Student: What surface does this minibinder cover on the LytTr DNA-binding domain-containing protein from Ignavigranum ruoffiae?

The target sequence is: MKLIYHESTQIPLEEIHIHAHPANQDLAQSLTLNKQIKQLTLVNPVNNRQYLCPLHLIESFEANGHYCEVQLLDDRRLIFPQRLKQLTGLLDHRFCQINQSQWIQWQAIESFTVEKHARLQLISTSQRKYMVSRHYAKFIKERVYGQ

The starting binder is: HLTEKEKKLFKEFQKEAVEMMRKILKENPGKSEEEKKIIFEDALFDLWKKFRKENKMSAKEGAKIYSKAYKLMLALFNIVIKINQ

Backbone model:
Amino acid sequence: MKLIYHESTQIPLEEIHIHAHPANQDLAQSLTLNKQIKQLTLVNPVNNRQYLCPLHLIESFEANGHYCEVQLLDDRRLIFPQRLKQLTGLLDHRFCQINQSQWIQWQAIESFTVEKHARLQLISTSQRKYMVSRHYAKFIKERVYGQ
Amino acid sequence: HLTEKEKKLFKEFQKEAVEMMRKILKENPGKSEEEKKIIFEDALFDLWKKFRKENKMSAKEGAKIYSKAYKLMLALFNIVIKINQ
Repeated sequence: MKLIYHESTQIPLEEIHIHAHPANQDLAQSLTLNKQIKQLTLVNPVNNRQYLCPLHLIESFEANGHYCEVQLLDDRRLIFPQRLKQLTGLLDHRFCQINQSQWIQWQAIESFTVEKHARLQLISTSQRKYMVSRHYAKFIKERVYGQ
Repeated sequence: HLTEKEKKLFKEFQKEAVEMMRKILKENPGKSEEEKKIIFEDALFDLWKKFRKENKMSAKEGAKIYSKAYKLMLALFNIVIKINQ
């Protein structure tokens, strides 16, 4: 297979475009990335607009009754309009439960300290504080220290 | 839209990510495509955390660059895996 470089200022900096003969549809399907980037539909509570948010941009989730609050890495706070159980079924290996109402992206944990009653306080890369309940503290310590 | 500073940071991060991609492919020859992708995604996040800290980026600036770099690097990784089969 030959790869030929063509440059164009019309292509956004964050994109690579591949041009192929239509007969190579199987190749084009193997390169489609839409199913490889998991996204959620979230709602901005101020204007009720919907946004597709990739999982890799989400710091944490917090249950609030019939909906979840979603904290993004860019400091926005959006709404997942269903219960936490519906949300957790859509997550992948990147997210871990830290208490009954909250899940966090593992790698967004920057530091932690031990609290009373075998709890942990986490500080995220965005400098937010989270409390890990006793039940989940062992798994968080093992994940952070063990690998 | 990236500023000129953000374009420079994006290009610098891309260079480091490509080198990391080469290392992951070399060090994990027996793993499946999905396993390699997971390893790469996890490593890309850790590289991003280090890069953001070293360059003292704000949350908004950091998330903007990471979002664009993530999409590009994942696309490149998938292409490289398919070519090397």

Tutor: Its second helix lies against target H93, Q105, Q107 and A108. The third crosses target I16, I37, H56, L57 and R94, and the first touches target L13. All structures and binding outcomes here are computed predictions, not measurements.

Student: With that as the parent sequence, what does F10→W do in the first helix?

Tutor: It is predicted to weaken binding greatly. Binder F10 rests against target L13, whereas the tryptophan design cannot be placed reliably. The larger ring may not fit.

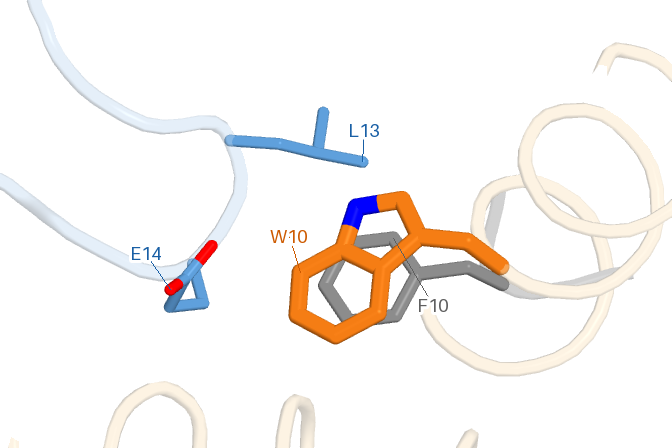
F10→W near target L13 and E14, with the old side chain gray, the new one orange and target residues blue. These views use one predicted model apiece and draw its polar contacts as dashes; only those that persist from model to model count as bonds in the text.

Student: And E41→K, in the second helix?

Tutor: That design is far less likely to bind, by the model. Binder E41 only grazes target R94, and with lysine no dependable complex emerges. Putting a positive charge near that arginine may cause repulsion.

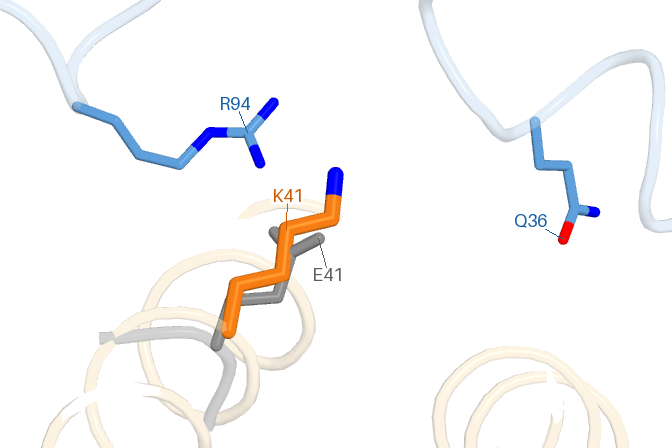
E41→K with target Q36 and R94.

Student: What about Y70→F, in the third helix?

Tutor: The mutation is predicted to weaken binding. Binder Y70 lies against target H56 and hydrogen-bonds to R94. Phenylalanine lacks the hydroxyl for that bond, a plausible cause, though this design's placement is uncertain.

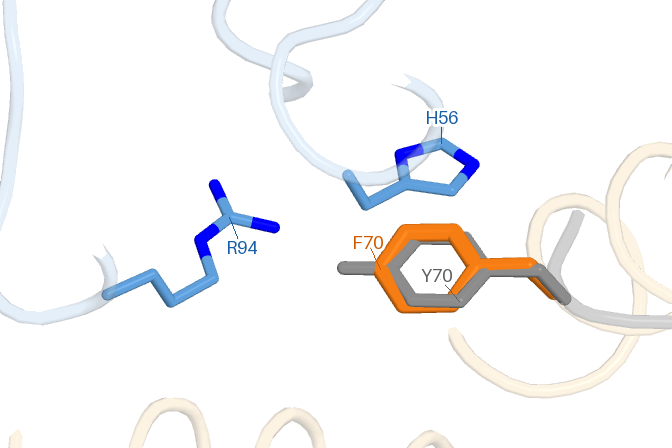
Y70→F beside target H56 and R94.

Student: And Y70→K?

Tutor: Predicted binding weakens sharply. There is again no trustworthy arrangement to inspect, but lysine gives up both ring and hydroxyl, and may also repel target R94.

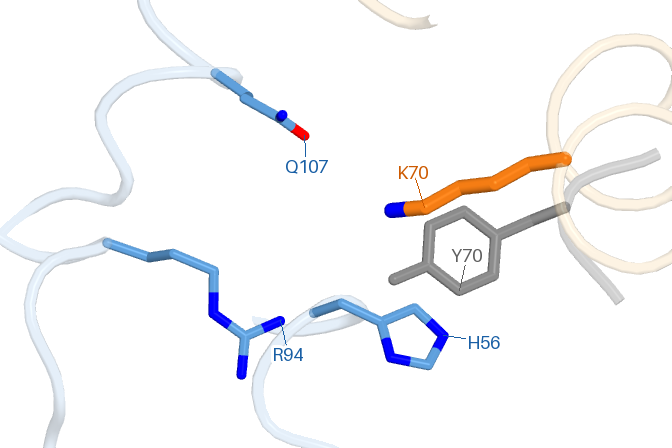
Y70→K with target H56, R94 and Q107.

Student: How does S67→I fare, a turn earlier?

Tutor: By the model, it is less likely to bind. Binder S67 touches target L57, and the isoleucine's contacts cannot be read with confidence. A greasy side chain might seem a natural partner for leucine, but its branched shape or lack of a polar group may suit this spot poorly.

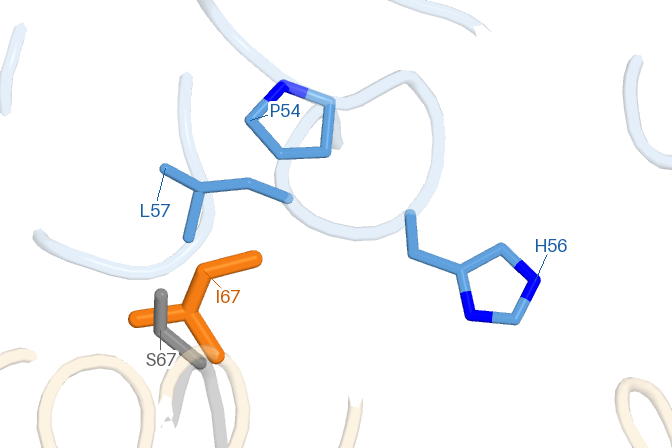
S67→I near target P54, H56 and L57.

Student: What happens next door with Y66→M?

Tutor: A large weakening of binding is predicted. Binder Y66 sits against target H56 and L57, while methionine leaves the binder's position unresolved. A flexible chain probably cannot replace the ring's broad, rigid face.

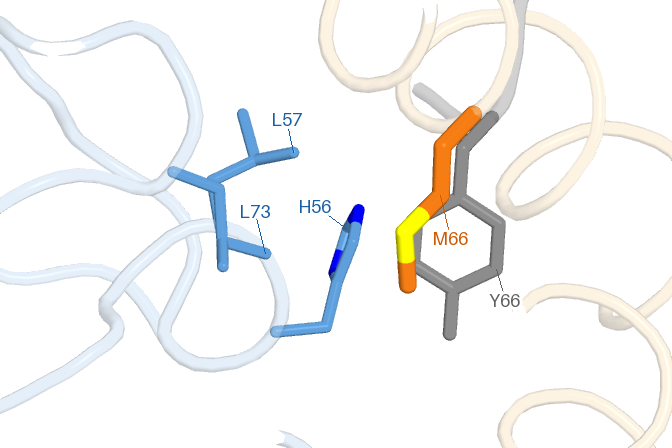
Y66→M with target H56, L57 and L73.

Student: And L72→M, further along that helix?

Tutor: Predicted binding is essentially unchanged. Leucine touches target I16, and methionine reaches E14 and E15 as well. Elsewhere, binder R52 meets target T125 and binder K82 meets target L31. Extra contacts need not bring a benefit, and the starting binder remains the parent sequence.

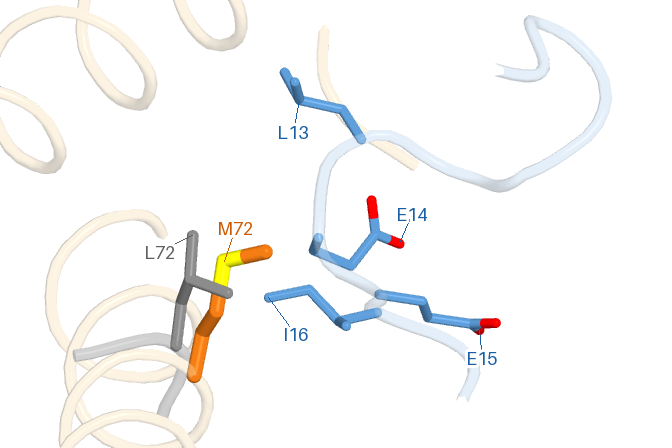
L72→M beside target L13, E14, E15 and I16.

Student: What does S67→H do?

Tutor: This design is far more likely to bind, by the model, and becomes the parent sequence. Histidine keeps serine's contact with target L57, adds P54 and hydrogen-bonds to H56. A flat ring with polar nitrogens seems to offer both reach and hydrogen bonding, a combination isoleucine lacks.

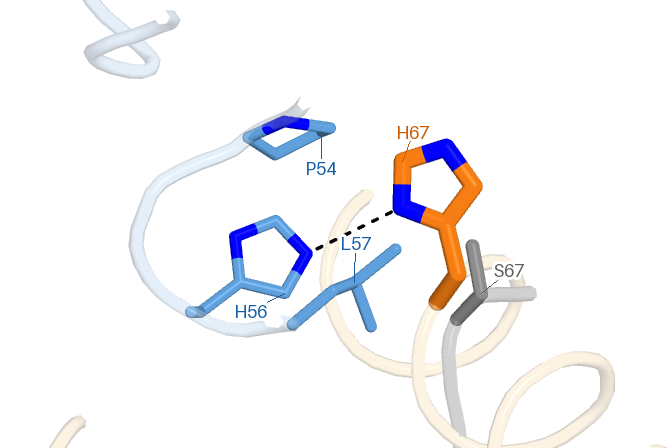
S67→H near target P54, H56 and L57.

Student: With H67 in place, what about F45→Y in the second helix?

Tutor: It is predicted to weaken binding. Binder F45 nestles among target L73, Q105, Q107 and A108. Tyrosine keeps all but L73, suggesting that the added hydroxyl shifts the ring away from that nonpolar partner.

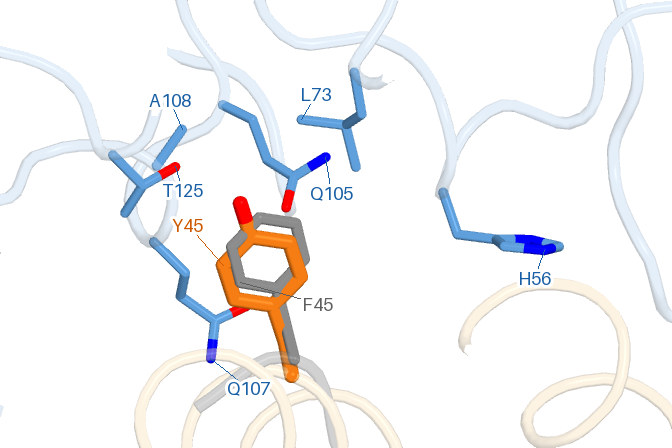
F45→Y among target L73, Q105, Q107 and A108.

Student: And R52→E, later in that helix?

Tutor: The model makes this design less likely to bind. Binder R52 hydrogen-bonds to the backbone of target T125, while glutamate finds no lasting partner. Binder K49 also loses its bond to the target Q107 backbone, and binder K53 its salt bridge with target E110. The negative charge may draw those lysines away.

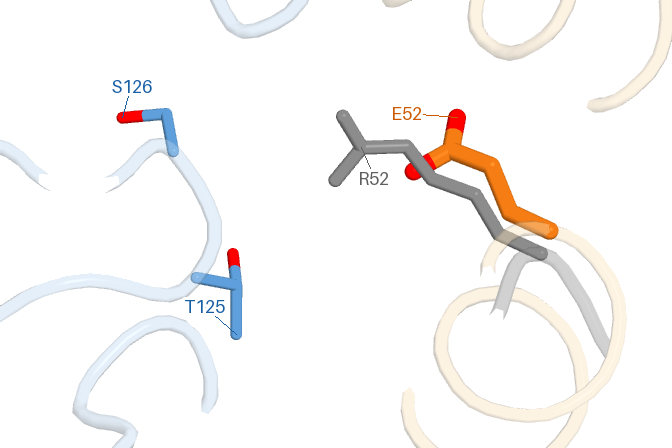
R52→E near target T125 and S126.

Student: How does F45→T compare with the parent sequence?

Tutor: It is far less likely to bind, by the model. Of the ring's target partners, threonine keeps only Q107. Binder D42 stops packing against Q107, and binder K49 and R52 lose contacts with target T125. Binder E41 gains a salt bridge to target R94, and binder A59 and K60 reach target T125 and D74 respectively, but these apparently cannot make up for the missing ring.

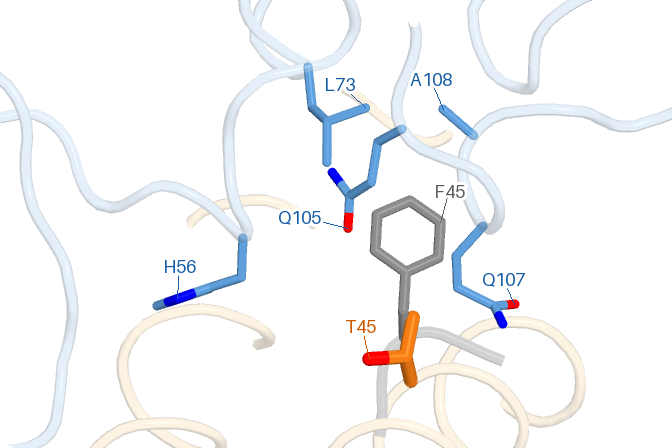
F45→T among target L73, Q105, Q107 and A108.

Student: Back in the third helix, what about Y70→T?

Tutor: That is predicted to weaken binding severely. In this parent sequence, tyrosine touches target I37 and H56 and bonds to R94, while threonine retains only H56. Binder K11 gains contact with target L13, and binder K37 a hydrogen bond to target Q36, without compensating. A hydroxyl seems useful here only with a ring to position it.

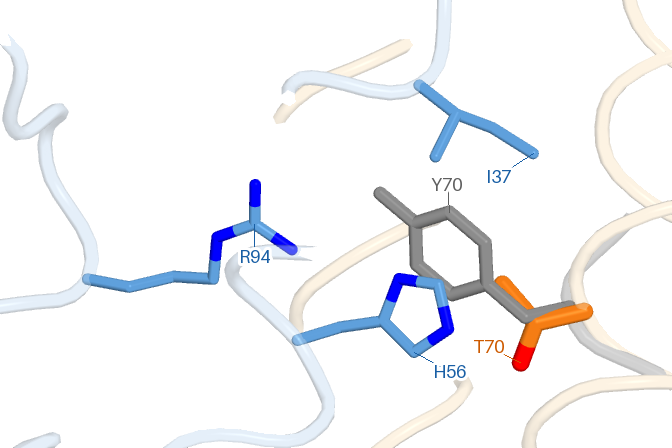
Y70→T with target I37, H56 and R94.

Student: And L2→F, in the binder's opening loop?

Tutor: It is about as likely to bind, by the model, and is not kept. Leucine hardly reaches target L13, whereas phenylalanine settles against it. Contact from a possibly mobile chain end may count for little.

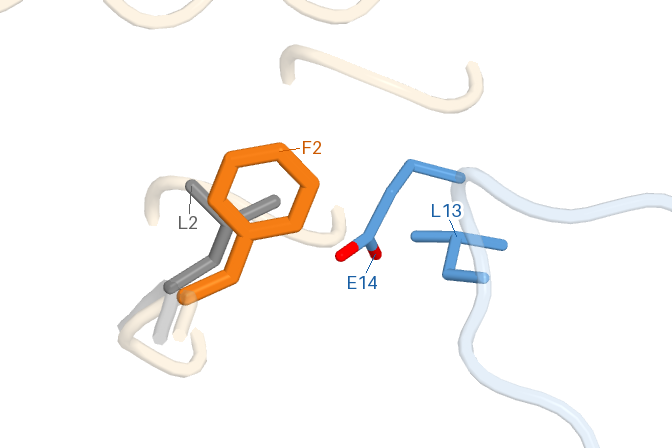
L2→F near target L13 and E14.

Student: What comes of W48→Y in the second helix?

Tutor: It is predicted to strengthen binding, and joins H67 in the parent sequence. Tryptophan has no persistent target partner, but tyrosine rests on target L73. Binder K11 also gains target L13, while binder R52 loses its bond to target T125 and binder K68 its contact with target E14. The smaller ring may fit better against the nonpolar L73.

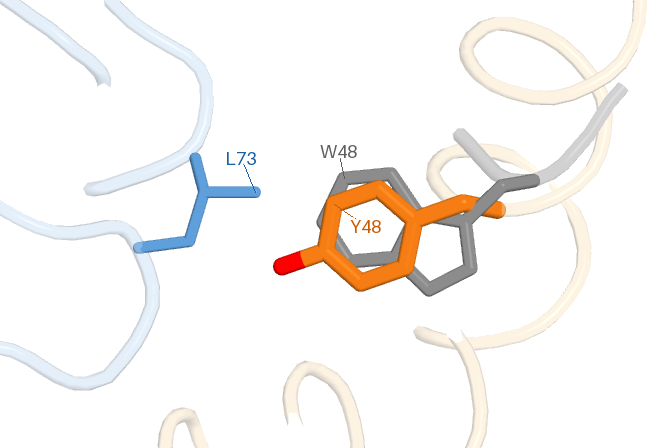
W48→Y beside target L73.

Student: On that parent sequence, what does R52→H do?

Tutor: Predicted binding holds level, so arginine stays. Binder R52 now only brushes target L73 and T125, and histidine makes no stable contact. There is probably little left to lose, and unlike glutamate, histidine brings no negative charge.

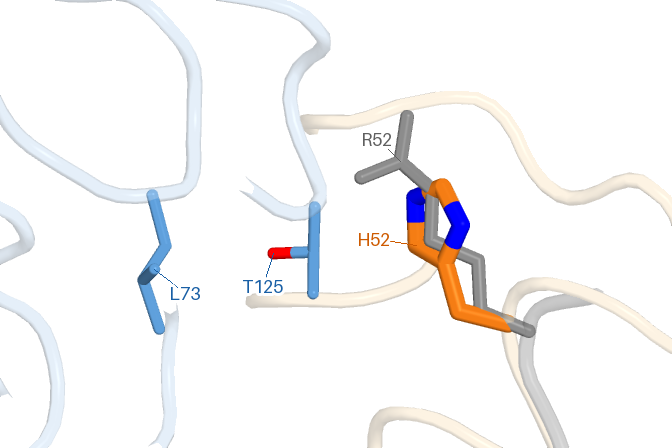
R52→H near target L73 and T125.

Student: And D42→E, earlier in that helix?

Tutor: The model sees no real change in binding, and aspartate stays. Binder D42 hydrogen-bonds to target H93. The longer glutamate trades that for contact with target W106 and a salt bridge to R143, keeping the packing and backbone hydrogen bond with Q107. Binder K49 stops packing against Q107, so gains and losses may cancel.

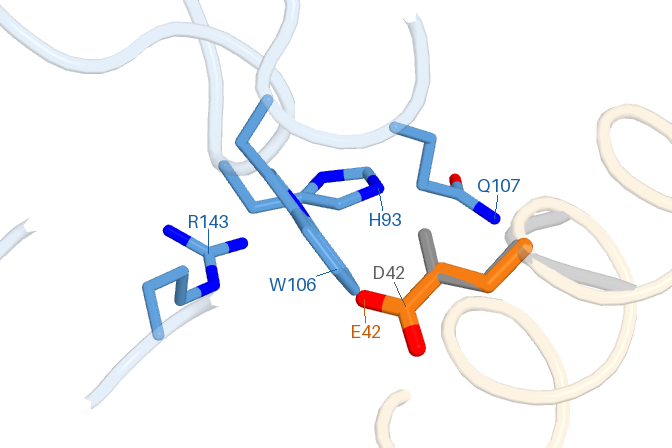
D42→E with target H93, W106, Q107 and R143.

Student: Which design comes out best overall?

Tutor: The one carrying S67→H and W48→Y, which by the model is far more likely to bind than the start and has a confidently predicted interface.

Its sequence is: HLTEKEKKLFKEFQKEAVEMMRKILKENPGKSEEEKKIIFEDALFDLYKKFRKENKMSAKEGAKIYHKAYKLMLALFNIVIKINQ

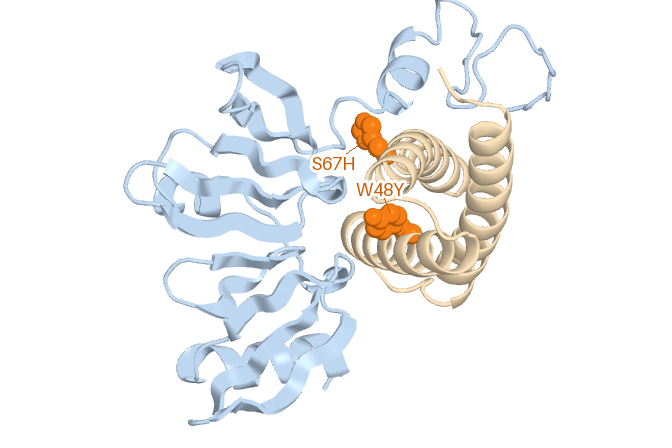
The final complex, with the target pale blue, the binder pale orange, and binder Y48 and H67 as orange spheres.

Student: So what does this target want from a binder?

Tutor: The predictions favor well-fitted rings on two helices. On the third, they favor tyrosine at binder 66 against target H56 and L57, histidine at 67 bonding to target H56, and tyrosine at 70 reaching target R94. On the second, they favor phenylalanine at 45 and tyrosine at 48, both against target L73, with either acidic residue at 42 beside target Q107. In the first helix, phenylalanine at 10 suits target L13.

They disfavor replacing the rings at binder 45, 66 or 70 with the nonaromatic residues tried, adding a hydroxyl at 45 or removing it at 70. They also argue against tryptophan at 10, isoleucine at 67, and charge reversal at 41 or 52.